Scientist: A phenylalanine sits in the middle of this site, on a strand of a Nudix hydrolase domain-containing protein from unclassified Candidatus Saccharibacteria. Facing it is a 93-residue minibinder.

The target is: MDTDDAQIEKQPKLSVVLVIEREDGLHLQQRRLKQPYYGFWGHLTGKIRWGETMLEAAARELLEETGLAATLRVAGFYHKLDYDDESGDLLEDKYFCIVHGTSPQGTLLTETDGQHNEWMTIEEFEKKDKKFGSVVETIEIIQGAQVQVRERKYRYNSDDY

The starting binder is: GLLSQLEVSMTQKSFNKVVLEAKKKLRAQNGEDDDDDEDVDDVDLNIPSSEAVQFMKNFFDIVRQLVRDKKNGKPDPDFDFSFTEVEDDDDDQ

Modelled complex:
């Protein structure tokens, strides 16, 4: 019973995605230094731990991954489902809480456990060869007058995953 | 490749109403009384992770229903939102 319940209880993953903005218009970006997607640029993301609230998880991830603290708010929700191109099986089911961070404090750690951190403009980010396509969209979301709610379904080749 | 997407833009007030409805549904699912009268202009979005997945499921169910109703010519007047929806309906591979 309990073991079977644990296997049956496969659930969507719940993560924060942090869009951290300096007063001079630069945004925090991370380059992955590990698989999958070695070398890809994107926002800081992290799983929400048992017993944390969404903003507590965001604050922890920001501090752990970058050394920073910031004023944080929930800016929207994003649901992403990834399917295997060959089998049609659901590979990932993730809810993201989009967290907007302003007035960051501290000194940015340039490398932490498998990530390289950098402040950059949107223009600099867009010139990167390897990058997650959602980054510009989420920056636009936090700048908009209305709250964004998004759901996306993708097909992936398992070799990329 | 992208199979489909739904993008919904809501006023802050409408977003807050969906949050409140999702939280109300969560309380009912947990067998709790519905006596928390949260101000729609000041909703608490800091939801503990033990409840957050079910809250998110409820939130997205409500949004999808609002979209379906609006598509079918029956928009809910209490909610102010627009949406775009794209599905891969021309797969000739």
């Amino acid at each position: 019973m309990d073991t079977d319940d644990a296997q049956i209880e496969k659930q969507p993953k719940l993560s924060v995605v942090l869009v951290i903005e300096r007063e001079d218009g630069l945004h925090l970006q991370q380059r992955r230094l590990k698989q999958p997607y070695y070398g890809f640029w994107g926002h800081l993301t992290g799983k929400i731990r048992w017993g944390e609230t969404m903003l507590e998880a965001a604050a922890r991830e920001l501090l752990e991954e970058t050394g920073l603290a910031a004023t944080l708010r929930v800016a929207g929700f994003y649901h992403k489902l990834d399917y295997d191109d060959e089998s049609g099986d659901l590979l990932e089911d993730k809810y993201f809480c989009i967290v907007h961070g302003t007035s960051p404090q501290g000194t940015l750690l340039t490398e932490t456990d498998g990530q390289h951190n950098e402040w950059m403009t949107i223009e600099e980010f867009e010139k990167k060869d390897k990058k997650f396509g959602s980054v510009v969209e989420t920056i636009e979301i936090i700048q908009g007058a209305q709250v964004q709610v998004r759901e996306r379904k993708y097909r992936y080749n398992s070799d990329d995953y | 490749g992208l199979l489909s997407q739904l993008e919904v833009s809501m006023t802050q007030k409408s977003f807050n109403k969906v949050v409140l409805e999702a939280k109300k549904k969560l309380r009912a699912q947990n067998g709790e009384d519905d006596d928390d009268d949260e101000d729609v202009d000041d909703v608490d979005l800091n939801i503990p992770s033990s409840e957050a997945v079910q809250f998110m499921k409820n939130f997205f169910d409500i949004v999808r229903q609002l979209v379906r109703d609006k598509k079918n010519g029956k928009p809910d007047p209490d909610f102010d939102f627009s949406f775009t929806e794209v599905e891969d309906d021309d797969d000739d591979q």

How do they meet?

Colleague: That residue is target Phe77, and the binder's first two helices gather around it. The binder's first strand pairs with the target strand running from Val147 to Arg155. All structures and outcomes here come from comparing computed models, not from measurements.

Scientist: Each step alters the running best, for now the starting binder. What does Met56Tyr+Phe59Trp do?

Colleague: In the binder's second helix, Met56 touches target Leu14, Phe77 and Tyr95, while Phe59 touches target Phe77 and Val149. Predicted affinity falls sharply, so the pair is dropped. The new rings keep those partners and Tyr56 adds target Met54, but binder Val63 loses target Val149. The extra bulk may keep the helix from seating closely.

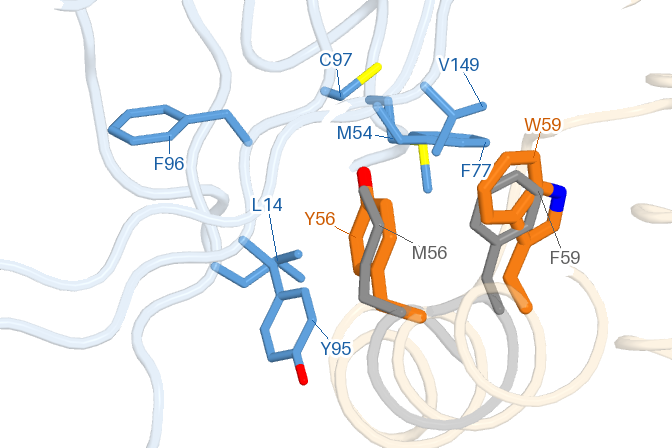
Met56Tyr+Phe59Trp near target Leu14, Phe77 and Val149, with old side chains gray, new ones orange and target residues blue. Each close-up shows one of several predicted models, with close polar atoms joined by dashes; the text follows the consensus of the predictions, so the two can differ.

Scientist: What about Leu3Ile+Ser4Gly, in the first strand?

Colleague: Both original residues form backbone hydrogen bonds with target Lys153, and Leu3 lies against target Lys153, Tyr154 and Arg155. Predicted affinity holds level, and the start remains the running best. All those contacts survive, probably because backbone pairing asks little of these side chains.

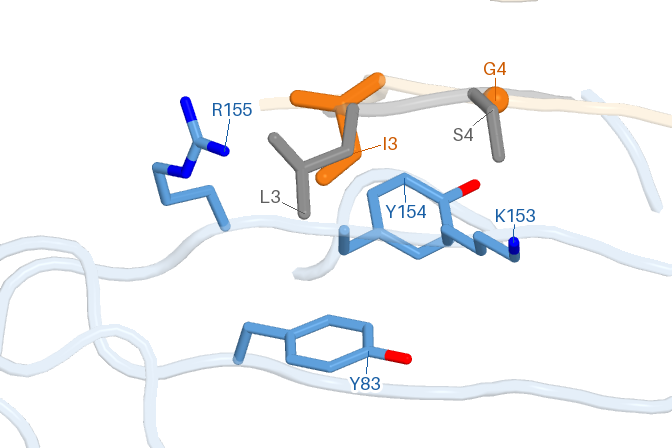
Leu3Ile+Ser4Gly beside target Lys153, Tyr154 and Arg155.

Scientist: And Glu7Thr+Asp91Ala?

Colleague: Binder Glu7 makes salt bridges with target Arg150 and Arg152, and Asp91, in the binder's tail, makes one with target Arg155. Predicted affinity hardly moves, and neither substitution is kept. Thr7 hydrogen-bonds to target Arg152, while Ala91 has no lasting partner. Those bridges may be worth little, as is common where water competes for the charges.

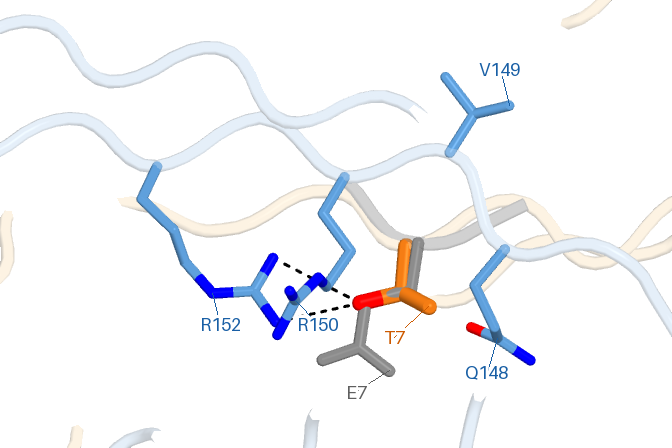
Glu7Thr near target Arg150 and Arg152.

Scientist: How does Glu7Asn+Val19Ile fare?

Colleague: This replaces the same arginine-bridging glutamate, along with a first-helix valine that has no steady target contact. Predicted affinity rises, making this the running best. Asn7 hydrogen-bonds to target Arg150, Ile19 stays off the target, and binder Phe15 gains target Val74. The larger isoleucine might adjust how its helix sits, but the two effects cannot be separated.

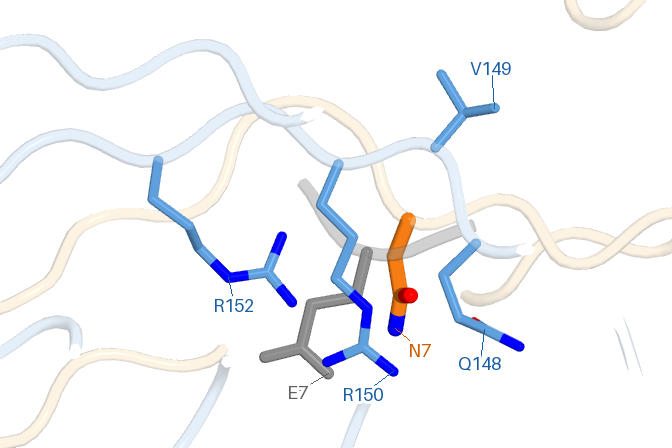
Glu7Asn near target Gln148, Arg150 and Arg152.

Scientist: With those carried forward, what comes of Leu3Ala+Phe59His?

Colleague: Binder Leu3 now meets target Lys153, and binder Phe59 covers target Phe77 and Val149. Predicted affinity is about the same, so the running best stands. Ala3 only grazes that lysine, while His59 retains both partners, suggesting that a more polar ring can serve there.

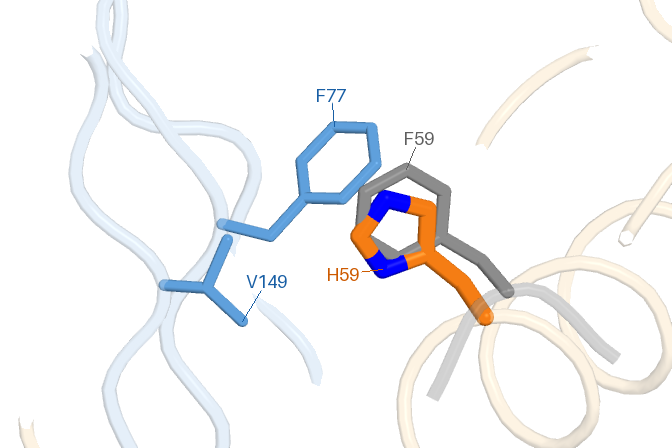
Phe59His beside target Phe77 and Val149.

Scientist: What happens with Gln5Met+Lys57Arg+Phe60His?

Colleague: Binder Gln5 touches target Glu151, and binder Lys57 rests on target Pro12 and Tyr95. Phe60 nestles among target Phe77, Tyr78, His79, Tyr95 and Val149. Predicted affinity falls, and the set is discarded. Met5 shifts to target Arg152, Arg57 only skims the lysine's partners, and His60 loses target Tyr78 and Val149. Histidine plausibly fills this aromatic hollow less well, though the other substitutions may contribute.

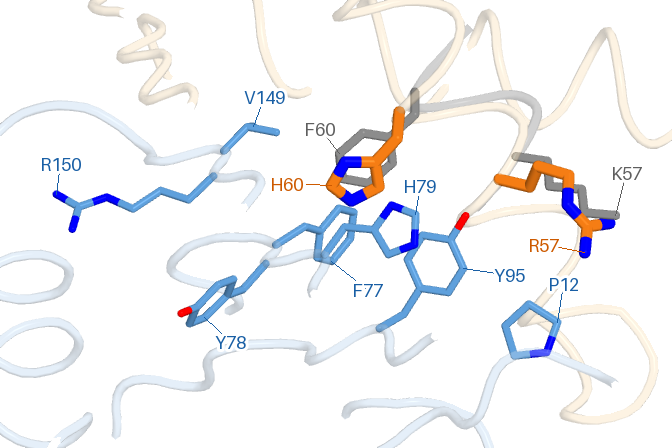
Phe60His+Lys57Arg near target Pro12, Phe77, His79 and Tyr95.

Scientist: And Leu3Ile+Ser4Gly+Asn7Asp?

Colleague: Along the binder strand, Leu3 pairs with target Lys153, Ser4 brushes target Glu151 and Arg152, and Asn7 hydrogen-bonds to target Arg150. Predicted affinity stays put, and nothing carries forward. Ile3 adds target Tyr154 and Arg155, and Gly4 pairs with target Lys153. Asp7 forms a salt bridge with target Arg152 but sits near target Glu137, so attraction and repulsion may cancel.

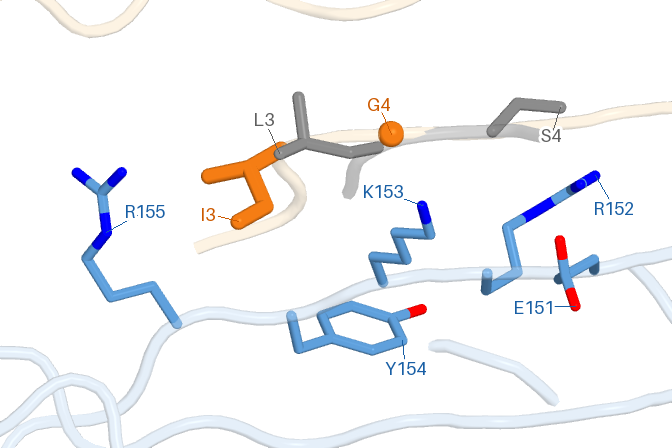
Leu3Ile+Ser4Gly alongside target Glu151 through Arg155.

Scientist: What does Leu45Lys+Ala52Ile+Met56Ile do?

Colleague: Leu45, in a binder loop, leans on target Met54 and Phe77. Ala52 just reaches target Leu14, and Met56 spans target Leu14, Phe77 and Tyr95. There is a large fall in predicted affinity, and the set is dropped. Ile52 meets target Leu14 and Ile48, but Lys45 disengages and Ile56 loses target Phe77. A charge and a branched side chain probably cover this greasy patch poorly.

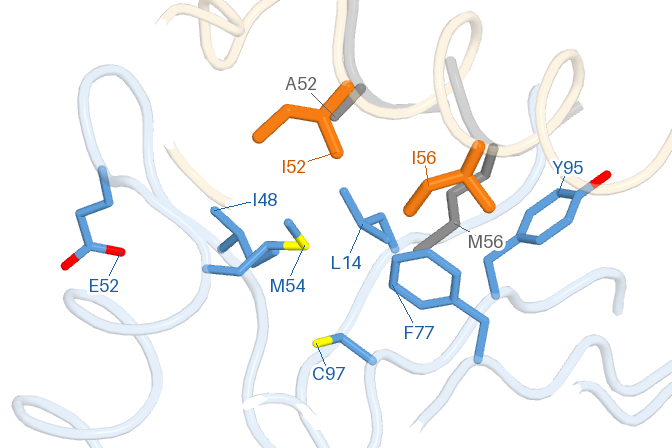
Met56Ile+Ala52Ile near target Leu14, Ile48, Phe77 and Tyr95.

Scientist: How about Phe15Tyr+Phe55His+Met56Val?

Colleague: Phe15, in the binder's first helix, contacts target Val74, Phe77, Val147 and Val149. Phe55 lies on target Met54 and Phe77, beside binder Met56 and its usual partners. Predicted affinity falls steeply, leaving the running best in place. Tyr15 loses target Val74 and Val149, His55 has no stable contact, and Val56 loses target Leu14. Added polarity and shorter reach likely erode the nonpolar core, in unknown shares.

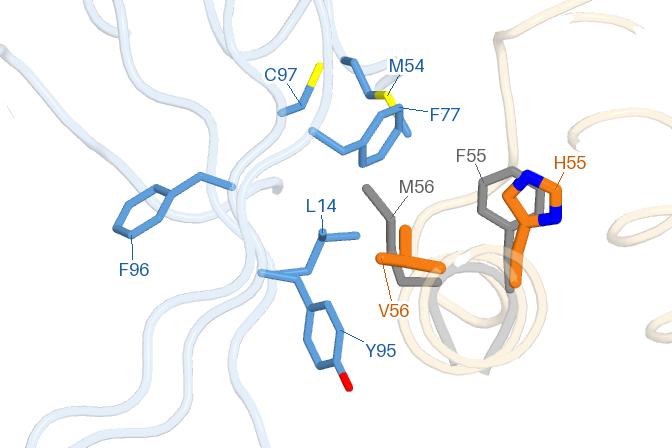
Met56Val+Phe55His near target Leu14, Met54, Phe77 and Tyr95.

Scientist: And Gly1Asn+Phe15Leu?

Colleague: Binder Gly1 makes a backbone hydrogen bond with target Arg155, while Phe15 sits among target Phe77 and the nearby valines. Predicted affinity falls, so neither stays. Asn1 trades that bond for contact with target Tyr154, and Leu15 keeps only target Phe77 and Val147. Hydrophobicity alone may not replace the ring's reach, although the strand's tip also changes.

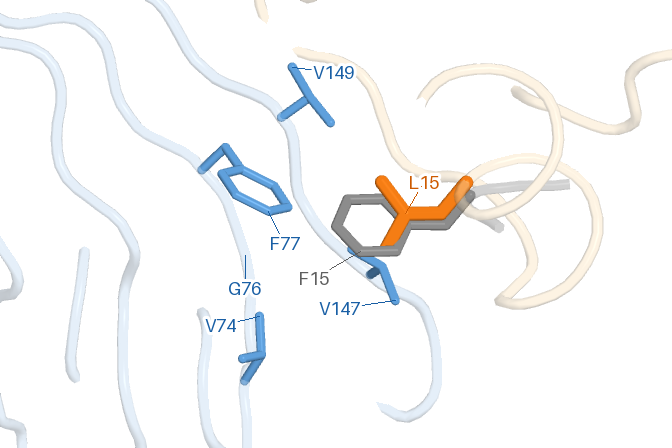
Phe15Leu among target Val74, Phe77, Val147 and Val149.

Scientist: What follows from Val53Tyr+Arg64Ser?

Colleague: On the binder's second helix, Val53 touches target Pro12 and Arg64 forms a salt bridge with target Glu151. The pair lowers predicted affinity and is set aside. Tyr53 adds target Lys13 and Leu14, but Ser64 loses the bridge, and binder Lys57 leaves target Pro12 and Tyr95. Either the missing charge or displacement by tyrosine could be responsible.

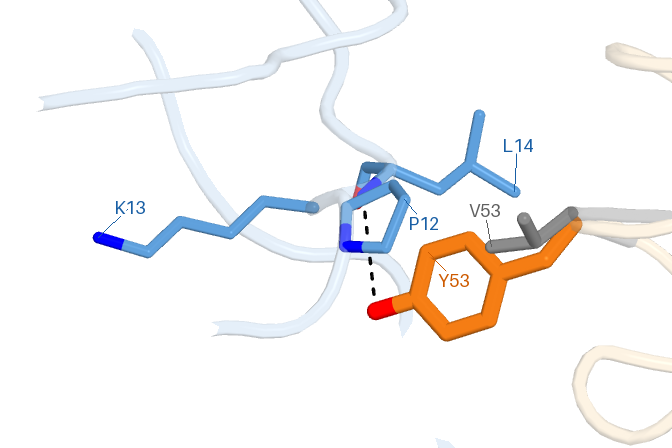
Val53Tyr beside target Pro12, Lys13 and Leu14.

Scientist: What about Leu2Ile+Thr11Val?

Colleague: Binder Leu2 lies against target Arg152 and Tyr154, and Thr11, in the loop after the strand, lightly brushes target Gln146. Predicted affinity falls a long way, and both are dropped. The variant cannot be placed reliably on the target, so contacts offer no explanation.

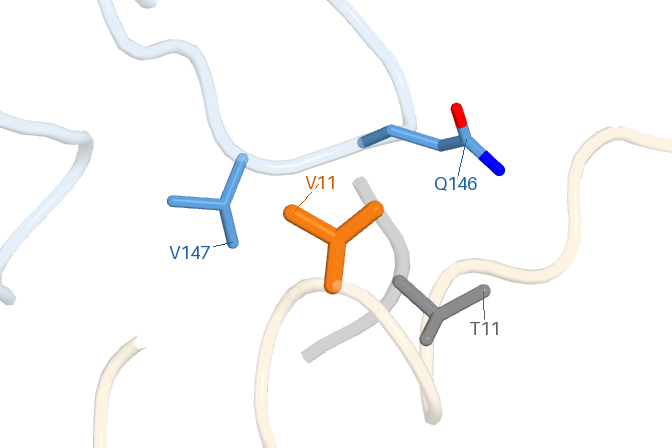
Thr11Val, overlaid on the earlier design's pose, near target Gln146 and Val147.

Scientist: How does Phe15Glu+Ile47Phe turn out?

Colleague: Binder Phe15 occupies the valine-lined patch by target Phe77, while loop residue Ile47 scarcely meets target Glu52. Predicted affinity falls sharply, and the running best is unchanged. Glu15 retains only target Val147, Phe47 finds no steady partner, and binder Phe55 loses target Phe77. The likeliest cost is placing a carboxylate in nonpolar surroundings.

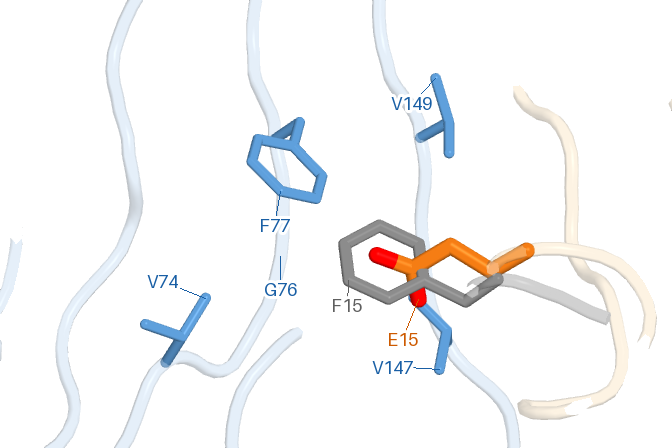
Phe15Glu among target Val74, Phe77, Val147 and Val149.

Scientist: And Leu6His+Phe59Met?

Colleague: Binder Leu6 pairs with and rests against target Glu151, and its backbone also bonds to target Arg152. Phe59 spans target Phe77 and Val149. Down goes predicted affinity, so the pair is not kept. His6 retains only the arginine bond, Met59 loses target Val149, and binder Phe15 and Phe55 also shed contacts. Both strand pairing and core packing may loosen.

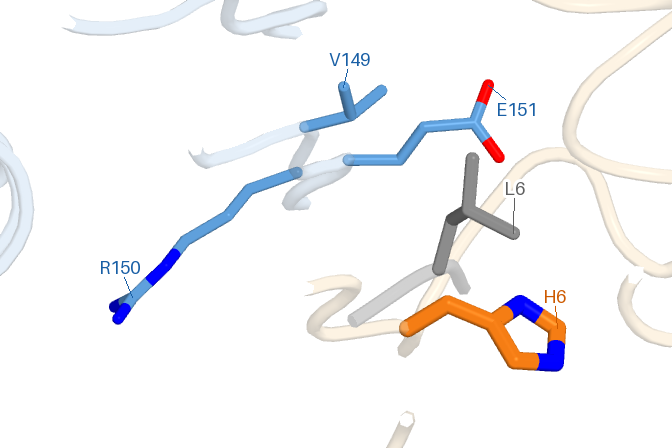
Leu6His beside target Val149, Arg150 and Glu151.

Scientist: What does Leu3Ala+Ser49Thr+Phe59Tyr give?

Colleague: Binder Leu3 meets target Lys153, Ser49 skims target Ile48, Arg49 and Trp50, and Phe59 covers target Phe77 and Val149. Predicted affinity is essentially unchanged, as is the running best. Ala3 still bonds to the lysine, Thr49 settles against target Arg49 and Trp50, and Tyr59 keeps both partners. Position 59 seems to accept various single rings.

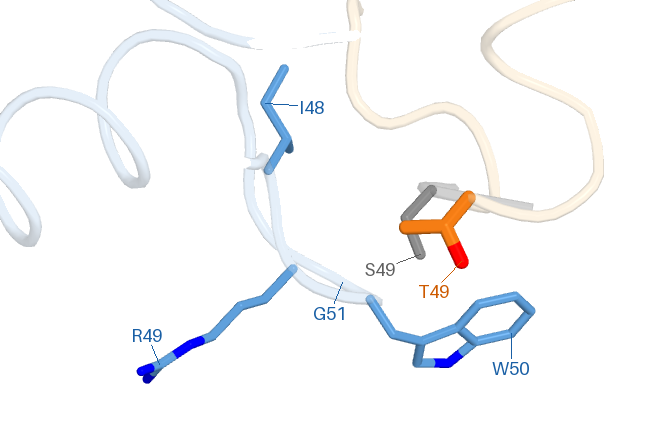
Ser49Thr near target Ile48, Arg49, Trp50 and Gly51.

Scientist: And Leu3Ile+Asn46Asp+Asp88Phe?

Colleague: Binder Leu3 contacts target Lys153, loop residue Asn46 touches target Thr53, and Asp88, in the binder's second strand, has no regular target partner. Predicted affinity rises, and this becomes the running best. Ile3 adds target Tyr154 and Arg155, Asp46 keeps the threonine, and Phe88 stays off the target. Binder Phe15 gains target Gly76, and binder Ser49 bonds to the backbone of target Gly51. Leu3Ile brings no gain in its earlier combinations, so the contacts do not single out a cause.

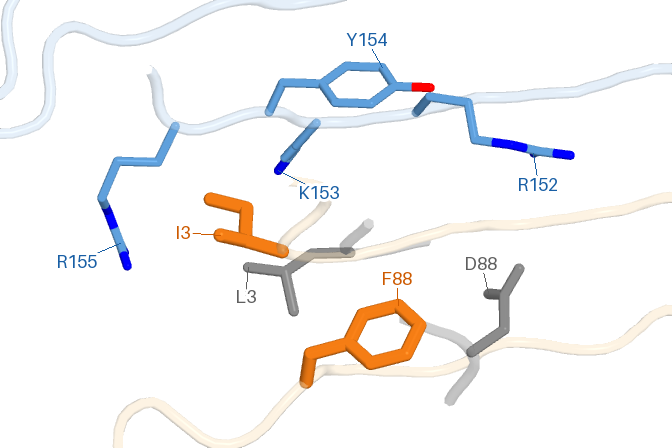
Leu3Ile+Asp88Phe with target Arg152, Lys153, Tyr154 and Arg155.

Scientist: Which design is best overall?

Colleague: The one carrying Leu3Ile+Glu7Asn+Val19Ile+Asn46Asp+Asp88Phe. Its predicted affinity is far above that of the start, and its interface is modelled with confidence.

Its sequence is: GLISQLNVSMTQKSFNKVILEAKKKLRAQNGEDDDDDEDVDDVDLDIPSSEAVQFMKNFFDIVRQLVRDKKNGKPDPDFDFSFTEVEFDDDDQ

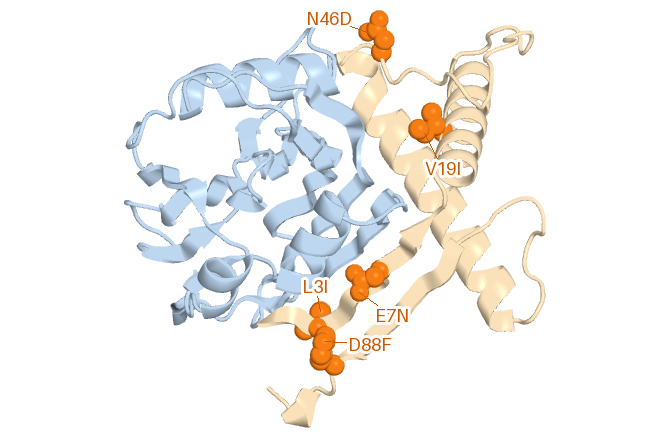
The final complex, with the target pale blue, the binder pale orange and side chains that differ from the start as orange spheres.

Scientist: So what does this target want from a binder?

Colleague: The predictions favor a strand paired along target Val147 to Arg155, beside a hydrophobic cluster around target Phe77. In the binder, that means phenylalanine at 15, 55 and 60, leucine at 45, flexible methionine at 56 and a single ring at 59. They also favor keeping binder Leu2, Leu6, Thr11, Val53 and Arg64, whereas positions 3, 4 and 7 tolerate variety.

They disfavor charge or added polarity at binder positions 15, 45, 55 and 60, and bulky or branched replacements at 56. Since every step combines substitutions, these preferences are inferences. Both predicted gains leave the cluster's residues intact and come from changes around it.